# Reading a nanobody interface, one mutation at a time

The target is AMDU3_IPLC00001G0366, an archaeal UPF0147 protein, or possibly one domain of it. The binder, a 115-residue nanobody, meets it at a helical site that mixes hydrophobic and charged side chains.

Target sequence: MDEMTQILVDTTKMLDDLISDYSVPRNIRKNIQAAKLKLSQNKGSLDVRAATSISTLDEIVNDPNTPGHARTLIYTIMGKLEILQKKASTLH

Starting nanobody: QVQLVESGGGLVQAGGSLRLSCAASGFTFSIAAIYWYRQAPGKEREWVAAIVISRGITEYADSVKGRFTISRDNAKNTVYLQMNSLKPEDTAVYYCYVYASGKYWGQGTQVTVSA

Co-folded model of the target and the binder:
Amino acid sequence: MDEMTQILVDTTKMLDDLISDYSVPRNIRKNIQAAKLKLSQNKGSLDVRAATSISTLDEIVNDPNTPGHARTLIYTIMGKLEILQKKASTLH
Amino acid sequence: QVQLVESGGGLVQAGGSLRLSCAASGFTFSIAAIYWYRQAPGKEREWVAAIVISRGITEYADSVKGRFTISRDNAKNTVYLQMNSLKPEDTAVYYCYVYASGKYWGQGTQVTVSA
């Protein structure tokens, strides 16, 4: 499994864990699901899908209703997606 | 192989201080979030603090805000938990935790706060 595919698999698992974490408010979980869908859709280049997902996640971390433990995991996901975005963008 | 090794636990009087360390290896430290959890006897494990290594962003449980400080030393791949103004209620086994390619826990370090 190549490095970009591994990042995508790992971040998808992390997103799924957050979506199923009922200590996270329902509206936050729905917004996390939206970020996952932008990443997993079959349209657009991977670097653009990563960037769009990062933008959605950035809004979630700035929401005061996002719990601290979830916010820190979201930042981890964003960091991994930034690596993915850079790698995918170098394939022109 | 992911490893987390906690140290720095011990017995301390109420009002005292301790500094815990978590030495990490086997994953990309620079983009991780490292968590401290604790478990008191007969209680469920509870989240205490977290640090996003890349950004230095910290989060705390309400019960420890203002008393505990999480920090990192990137050169040593180590996270610290400075615990001040300790209370008997802080008595627990403290665990370091990371979500990397999977979920990994350290072995834990005992903190005991006497009245």
């Amino acid at each position: 499994m190549d490095e970009m595919t591994q990042i995508l698999v790992d971040t998808t698992k992390m997103l799924d864990d957050l979506i199923s974490d009922y200590s996270v408010p329902r509206n936050i979980r729905k917004n996390i699901q939206a970020a996952k869908l932008k990443l997993s859709q079959n349209k657009g280049s991977l670097d653009v899908r990563a960037a769009t997902s990062i933008s959605t996640l950035d809004e979630i971390v700035n929401d005061p209703n996002t719990p601290g433990h979830a916010r820190t995991l979201i930042y981890t996901i964003m960091g991994k997606l930034e690596i993915l975005q850079k790698k995918a963008s170098t394939l022109h | 192989q992911v490893q987390l090794v906690e140290s720095g636990g011990g017995l301390v009087q109420a009002g005292g201080s301790l500094r815990l360390s978590c030495a990490a290896s086997g994953f990309t430290f620079s983009i991780a979030a490292i968590y401290w959890y604790r478990q008191a006897p007969g209680k469920e494990r509870e989240w205490v603090a977290a640090i996003v290594i890349s950004r230095g962003i910290t989060e705390y449980a309400d019960s420890v805000k203002g008393r505990f400080t999480i920090s990192r030393d990137n050169a040593k791949n180590t996270v610290y938990l400075q615990m001040n103004s300790l209370k008997p209620e802080d008595t627990a086994v403290y665990y370091c935790y990371v979500y990397a390619s999977g979920k990994y826990w350290g072995q834990g370090t005992q903190v005991t706060v006497s009245a």

Every structure and binding verdict here is computed, not measured. Residues are numbered sequentially along each chain, not by an antibody scheme. Each mutant changes one binder residue in the reference, the best design so far.

## 1. Y35L

In CDR1, Y35 rests against the target's T72 and hydrogen-bonds to it and to the backbone of L73. Is the Y35L mutant a weaker or stronger partner for the target?

Result: Weaker, the prediction suggests. No reliable binding pose emerges, so leucine's contacts are unknown. Its branched, nonpolar side chain may suit this spot poorly.

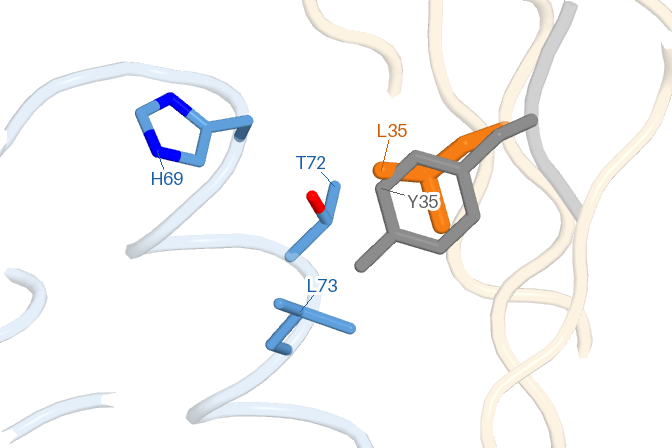
Y35L beside target H69, T72 and L73, with the old side chain gray, the new one orange and target residues blue. The close-ups each come from a single predicted structure, whose polar contacts are dashed; the text goes by what most predictions agree on, which may be fewer bonds.

## 2. S101G

S101, in CDR3, only grazes the target's D10. Does S101G make this binder stickier?

Result: No, it is predicted to be far less sticky, and the model cannot place it with confidence. So faint a contact hardly explains this; perhaps glycine makes the loop too flexible.

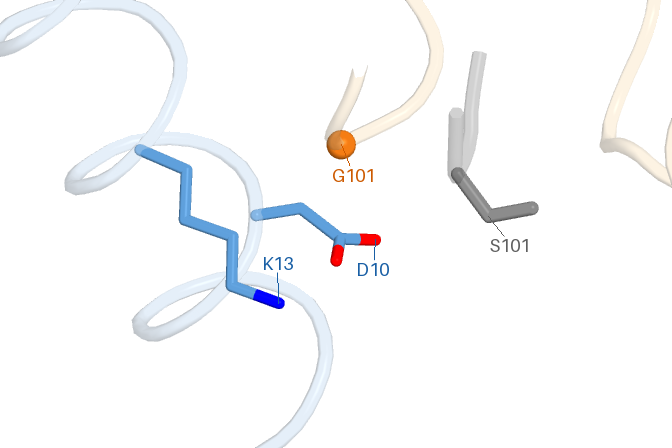
S101G with target D10 and K13.

## 3. Y99W

Y99, also in CDR3, lies against the target's M14, D17 and L73 and hydrogen-bonds to D17. Might the Y99W mutant be expected to bind more poorly?

Result: Yes, poorer binding is expected. The pose is uncertain, leaving no contacts to interpret, though the larger ring may be hard to accommodate in this design.

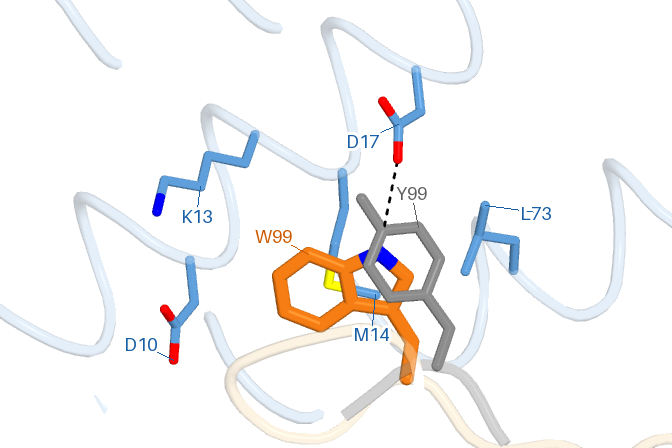
Y99W among target D10, K13, M14, D17 and L73.

## 4. A32N

A32 of CDR1 just brushes the target's T76. Tighter or looser binding after A32N?

Result: Tighter, as modelled. N32 hydrogen-bonds to the target's K80, while the binder's A33 loses its backbone hydrogen bond to T76. Asparagine's amide can accept a bond from lysine as alanine's methyl cannot, which probably outweighs the loss. A32N joins the reference.

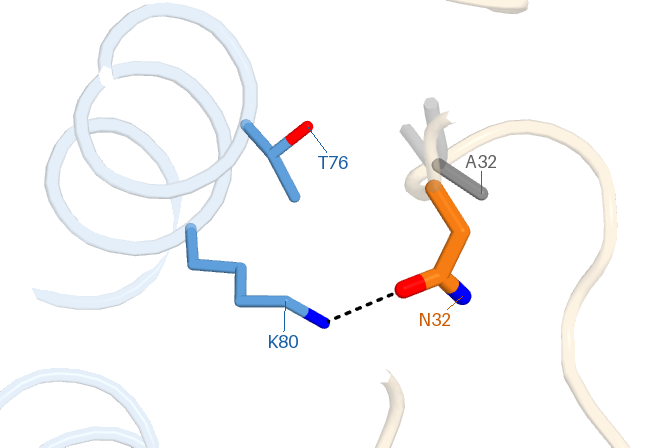
A32N with target T76 and K80.

## 5. I31L

Next door, I31 leans on the target's I83. Does I31L leave the target bound more firmly than the reference does?

Result: Yes, more firmly, by prediction. L31 touches the same residue, so the contacts alone do not explain the gain. Leucine is equally large but branches farther from the backbone, and may fit more comfortably. The reference now carries I31L/A32N.

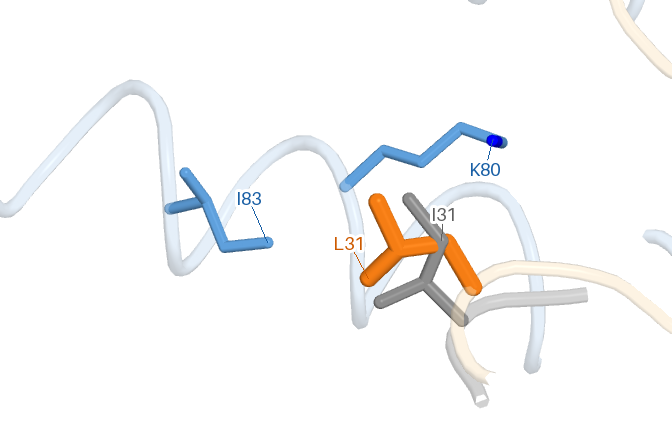
I31L with target K80 and I83.

## 6. K103V

K103 in CDR3 forms a salt bridge with the target's D17. Is the K103V mutant a weaker or stronger partner?

Result: Much weaker, it appears from the model. V103 makes no lasting contact, and the binder's R55 also stops resting on target Y75. Short, uncharged valine cannot pair with aspartate, the likely source of the damage.

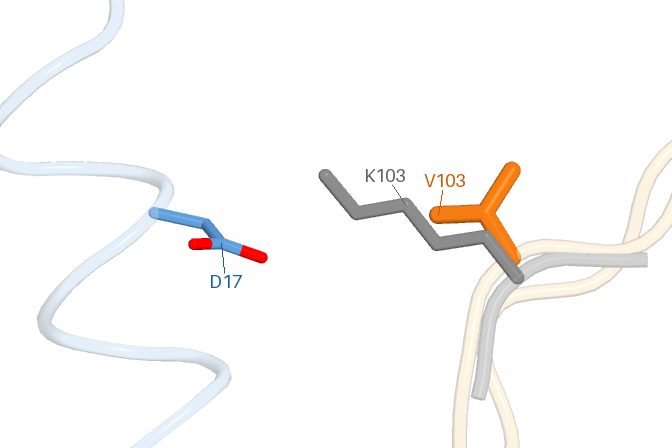
K103V with target D17.

## 7. R55H

R55, in CDR2, lies along the target's Y75 and makes a salt bridge with its E82. Does R55H make the binder stickier?

Result: No, less sticky in the prediction. H55 holds neither partner steadily, although the binder's E59 gains packing against target R71. Histidine is shorter and mostly neutral, so it probably lacks both the reach and the charge.

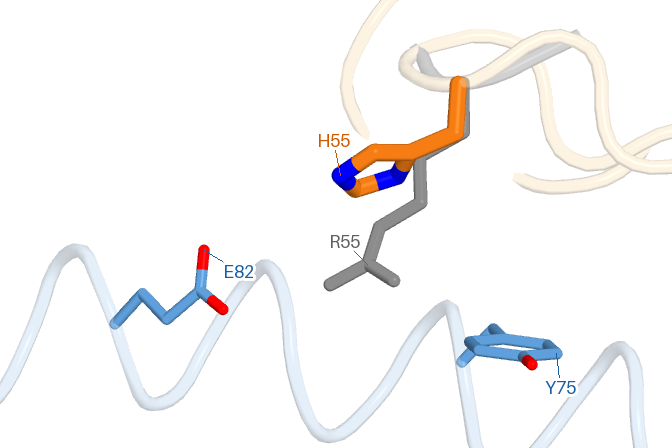
R55H with target Y75 and E82.

## 8. I57M

I57 of CDR2 also presses against the target's Y75. Might the I57M mutant be expected to bind more poorly?

Result: Yes, it should bind less well. M57 keeps Y75 and reaches the target's T72 too, yet touching more does not help. Flexible methionine may support the ring less snugly than branched isoleucine.

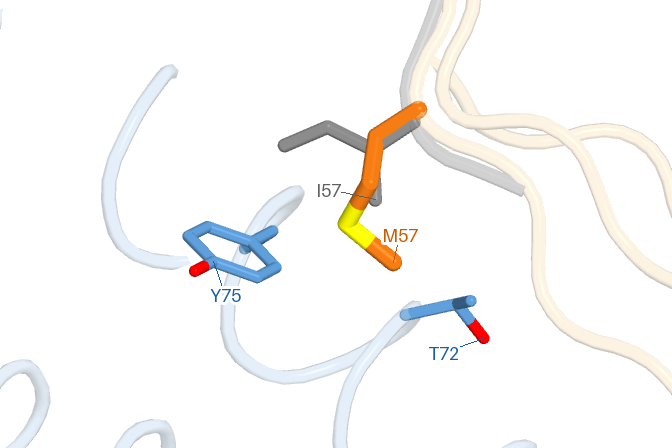
I57M with target T72 and Y75.

## 9. I57V

Valine keeps the branching with which I57 meets the target's Y75, but has one carbon fewer. Tighter or looser binding after I57V?

Result: Looser, computationally. V57 still touches Y75, presumably covering less of it. Taken with methionine, this suggests that both size and shape matter here.

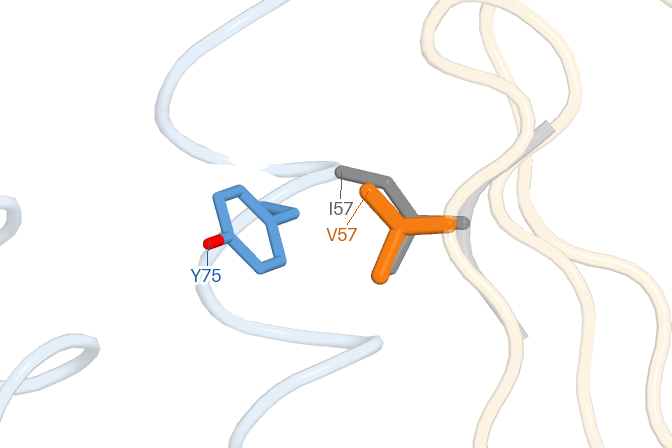
I57V with target Y75.

## 10. Y99W with I31L/A32N in place

In the present reference, Y99 still contacts the target's M14, D17 and L73, and hydrogen-bonds to both D17 and the K13 backbone. Does Y99W now leave the target bound more firmly?

Result: No, the model has it bound about as firmly. W99 keeps a hydrogen bond to D17 and lies against D10, K13 and M14, giving up L73 and the backbone bond. The improved CDR1 may let the binder tolerate a ring it earlier could not. The reference keeps tyrosine.

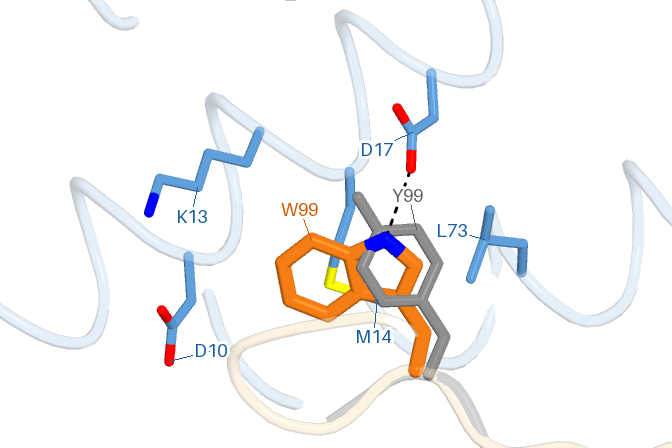
Y99W amid target D10, K13, M14, D17 and L73.

## 11. L31G

The binder's L31 sits against the target's I83, and glycine has no side chain. Is the L31G mutant a weaker or stronger partner?

Result: Far weaker, according to the prediction. G31 merely skims the target's T76 and K80, and the binder's R55 comes away from Y75. Losing the hydrophobic contact, perhaps along with a looser loop, seems to unsettle more than one position.

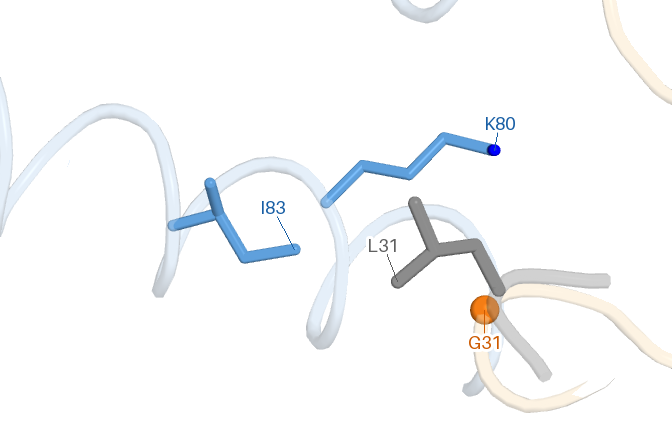
L31G with target K80 and I83.

## 12. R55M

R55 touches the target's Y75 and pairs with its E82; methionine is also long, but uncharged. Does R55M make the binder stickier?

Result: No, it is computed to be less sticky. M55 preserves the Y75 contact without the salt bridge. As with histidine, the missing charge is a plausible cost in this reference.

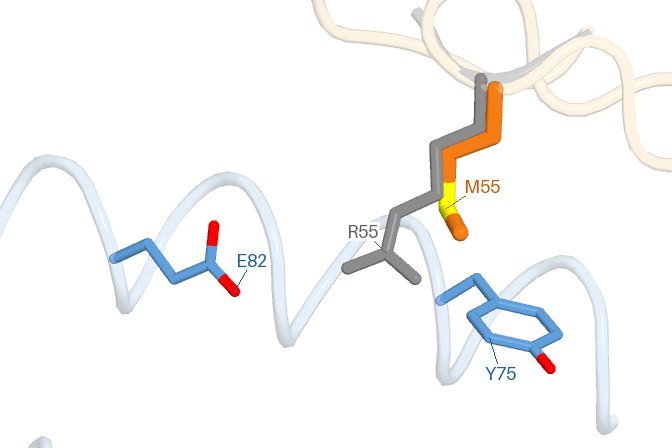
R55M with target Y75 and E82.

## 13. V52T

V52 in CDR2 nestles against the target's T72 and Y75. Might the V52T mutant be expected to bind more poorly?

Result: Yes, far poorer binding is expected, and no trustworthy pose is found. Threonine has nearly valine's shape, with a hydroxyl replacing one methyl. Burying that polar group without a partner is a likely penalty.

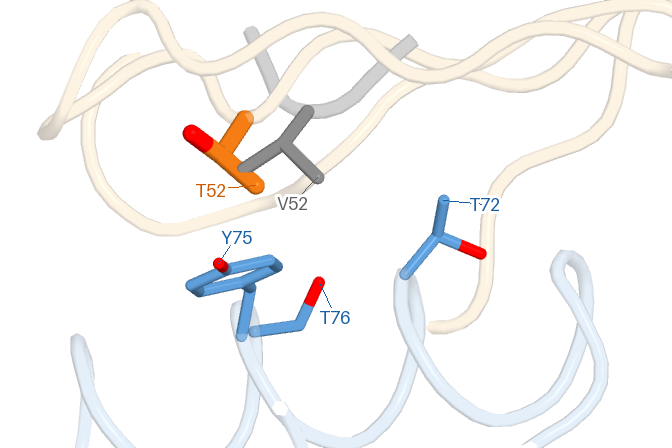
V52T with target T72, Y75 and T76.

## 14. S101G with I31L/A32N in place

The binder's S101 now lightly touches the target's Q6 and D10. Tighter or looser binding after S101G in this setting?

Result: Much looser by prediction, again without a dependable pose. Two large losses from such a marginal contact suggest that serine helps hold CDR3 in shape.

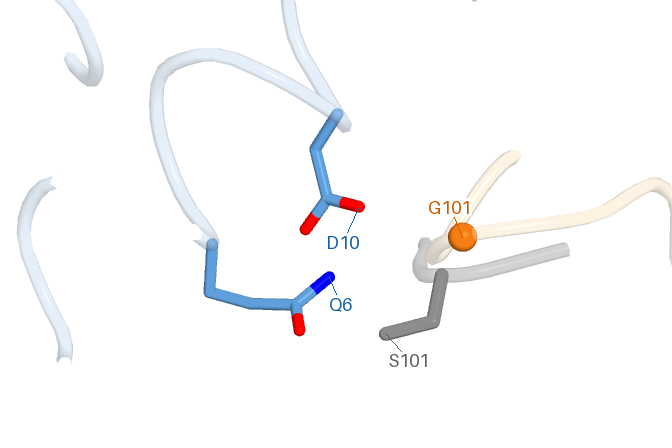
S101G with target Q6 and D10.

## 15. Y99F

The binder's Y99 packs against target M14, D17 and L73 and hydrogen-bonds to D17 and the K13 backbone. Phenylalanine is the same ring without the hydroxyl. Does Y99F leave the target bound more firmly?

Result: Yes, far more firmly in the model. F99 loses both hydrogen bonds but lies against K13, M14, D17 and L73. The binder's S101 gains a backbone hydrogen bond to K13, while R55 loses its salt bridge to target E82. A compact, nonpolar ring probably settles into this patch better than tyrosine or tryptophan. Y99F joins the reference.

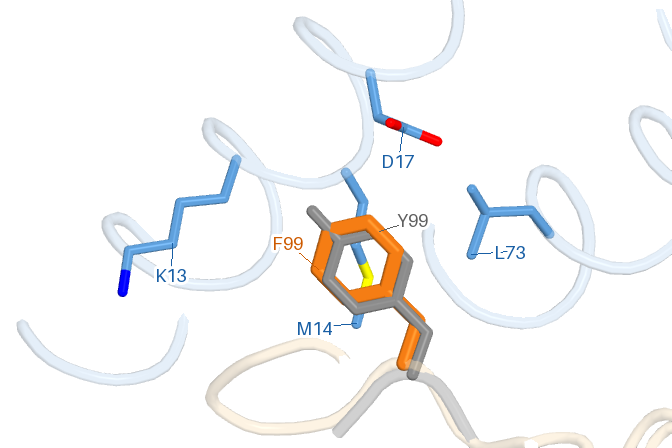
Y99F among target K13, M14, D17 and L73.

## 16. Y35T

The binder's Y35 now rests on the target's H69 and T72 and hydrogen-bonds to the L73 backbone. Is the Y35T mutant a weaker or stronger partner?

Result: Apparently neither; predicted binding is about the same. T35 has no persistent target contact, so tyrosine's interactions look dispensable here. The contacts do not explain why leucine fared worse, and that mutation was made in a different reference. Y35 stays.

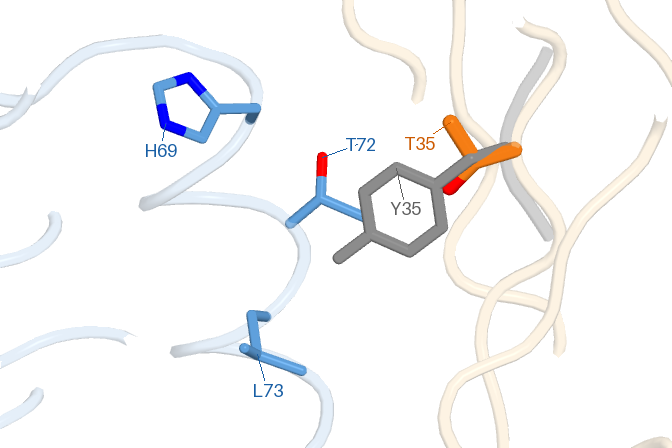
Y35T with target H69, T72 and L73.

## The best design

The best design is I31L/A32N/Y99F. It is predicted to bind far better than the starting nanobody, and its interface is modelled with confidence.

Final sequence: QVQLVESGGGLVQAGGSLRLSCAASGFTFSLNAIYWYRQAPGKEREWVAAIVISRGITEYADSVKGRFTISRDNAKNTVYLQMNSLKPEDTAVYYCYVFASGKYWGQGTQVTVSA

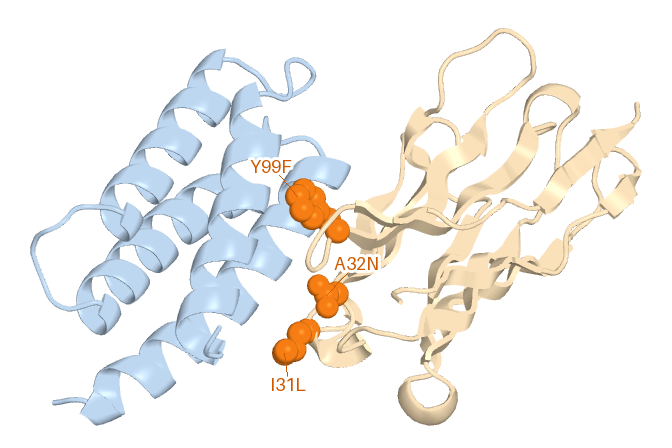
The whole final complex, target pale blue and binder pale orange, with the side chains changed by I31L/A32N/Y99F as orange spheres.

## What this target wants

Around the target's K13, M14, D17 and L73, the predictions favor phenylalanine at binder position 99 over the larger or more polar rings tried. They also favor lysine at 103 to pair with D17, and serine over glycine at 101.

Against the target's T72 and Y75, they favor branched hydrophobic side chains of the right size: valine at binder position 52 and isoleucine at 57. Arginine is preferred at 55, although its salt bridge to target E82 is absent from the final model. At the target's I83 and K80, the preferred partners are leucine at 31 and a hydrogen-bonding asparagine at 32.

The binder's W47, A50 and E59 complete the interface, E59 through a salt bridge to target R71, but they remain untested. Binder position 35 accepts tyrosine or threonine in the final design.

The predictions argue most strongly against glycine at binder positions 31 and 101, polar threonine at 52 and uncharged valine at 103. Smaller penalties come with leucine at 35, histidine or methionine at 55, and methionine or valine at 57.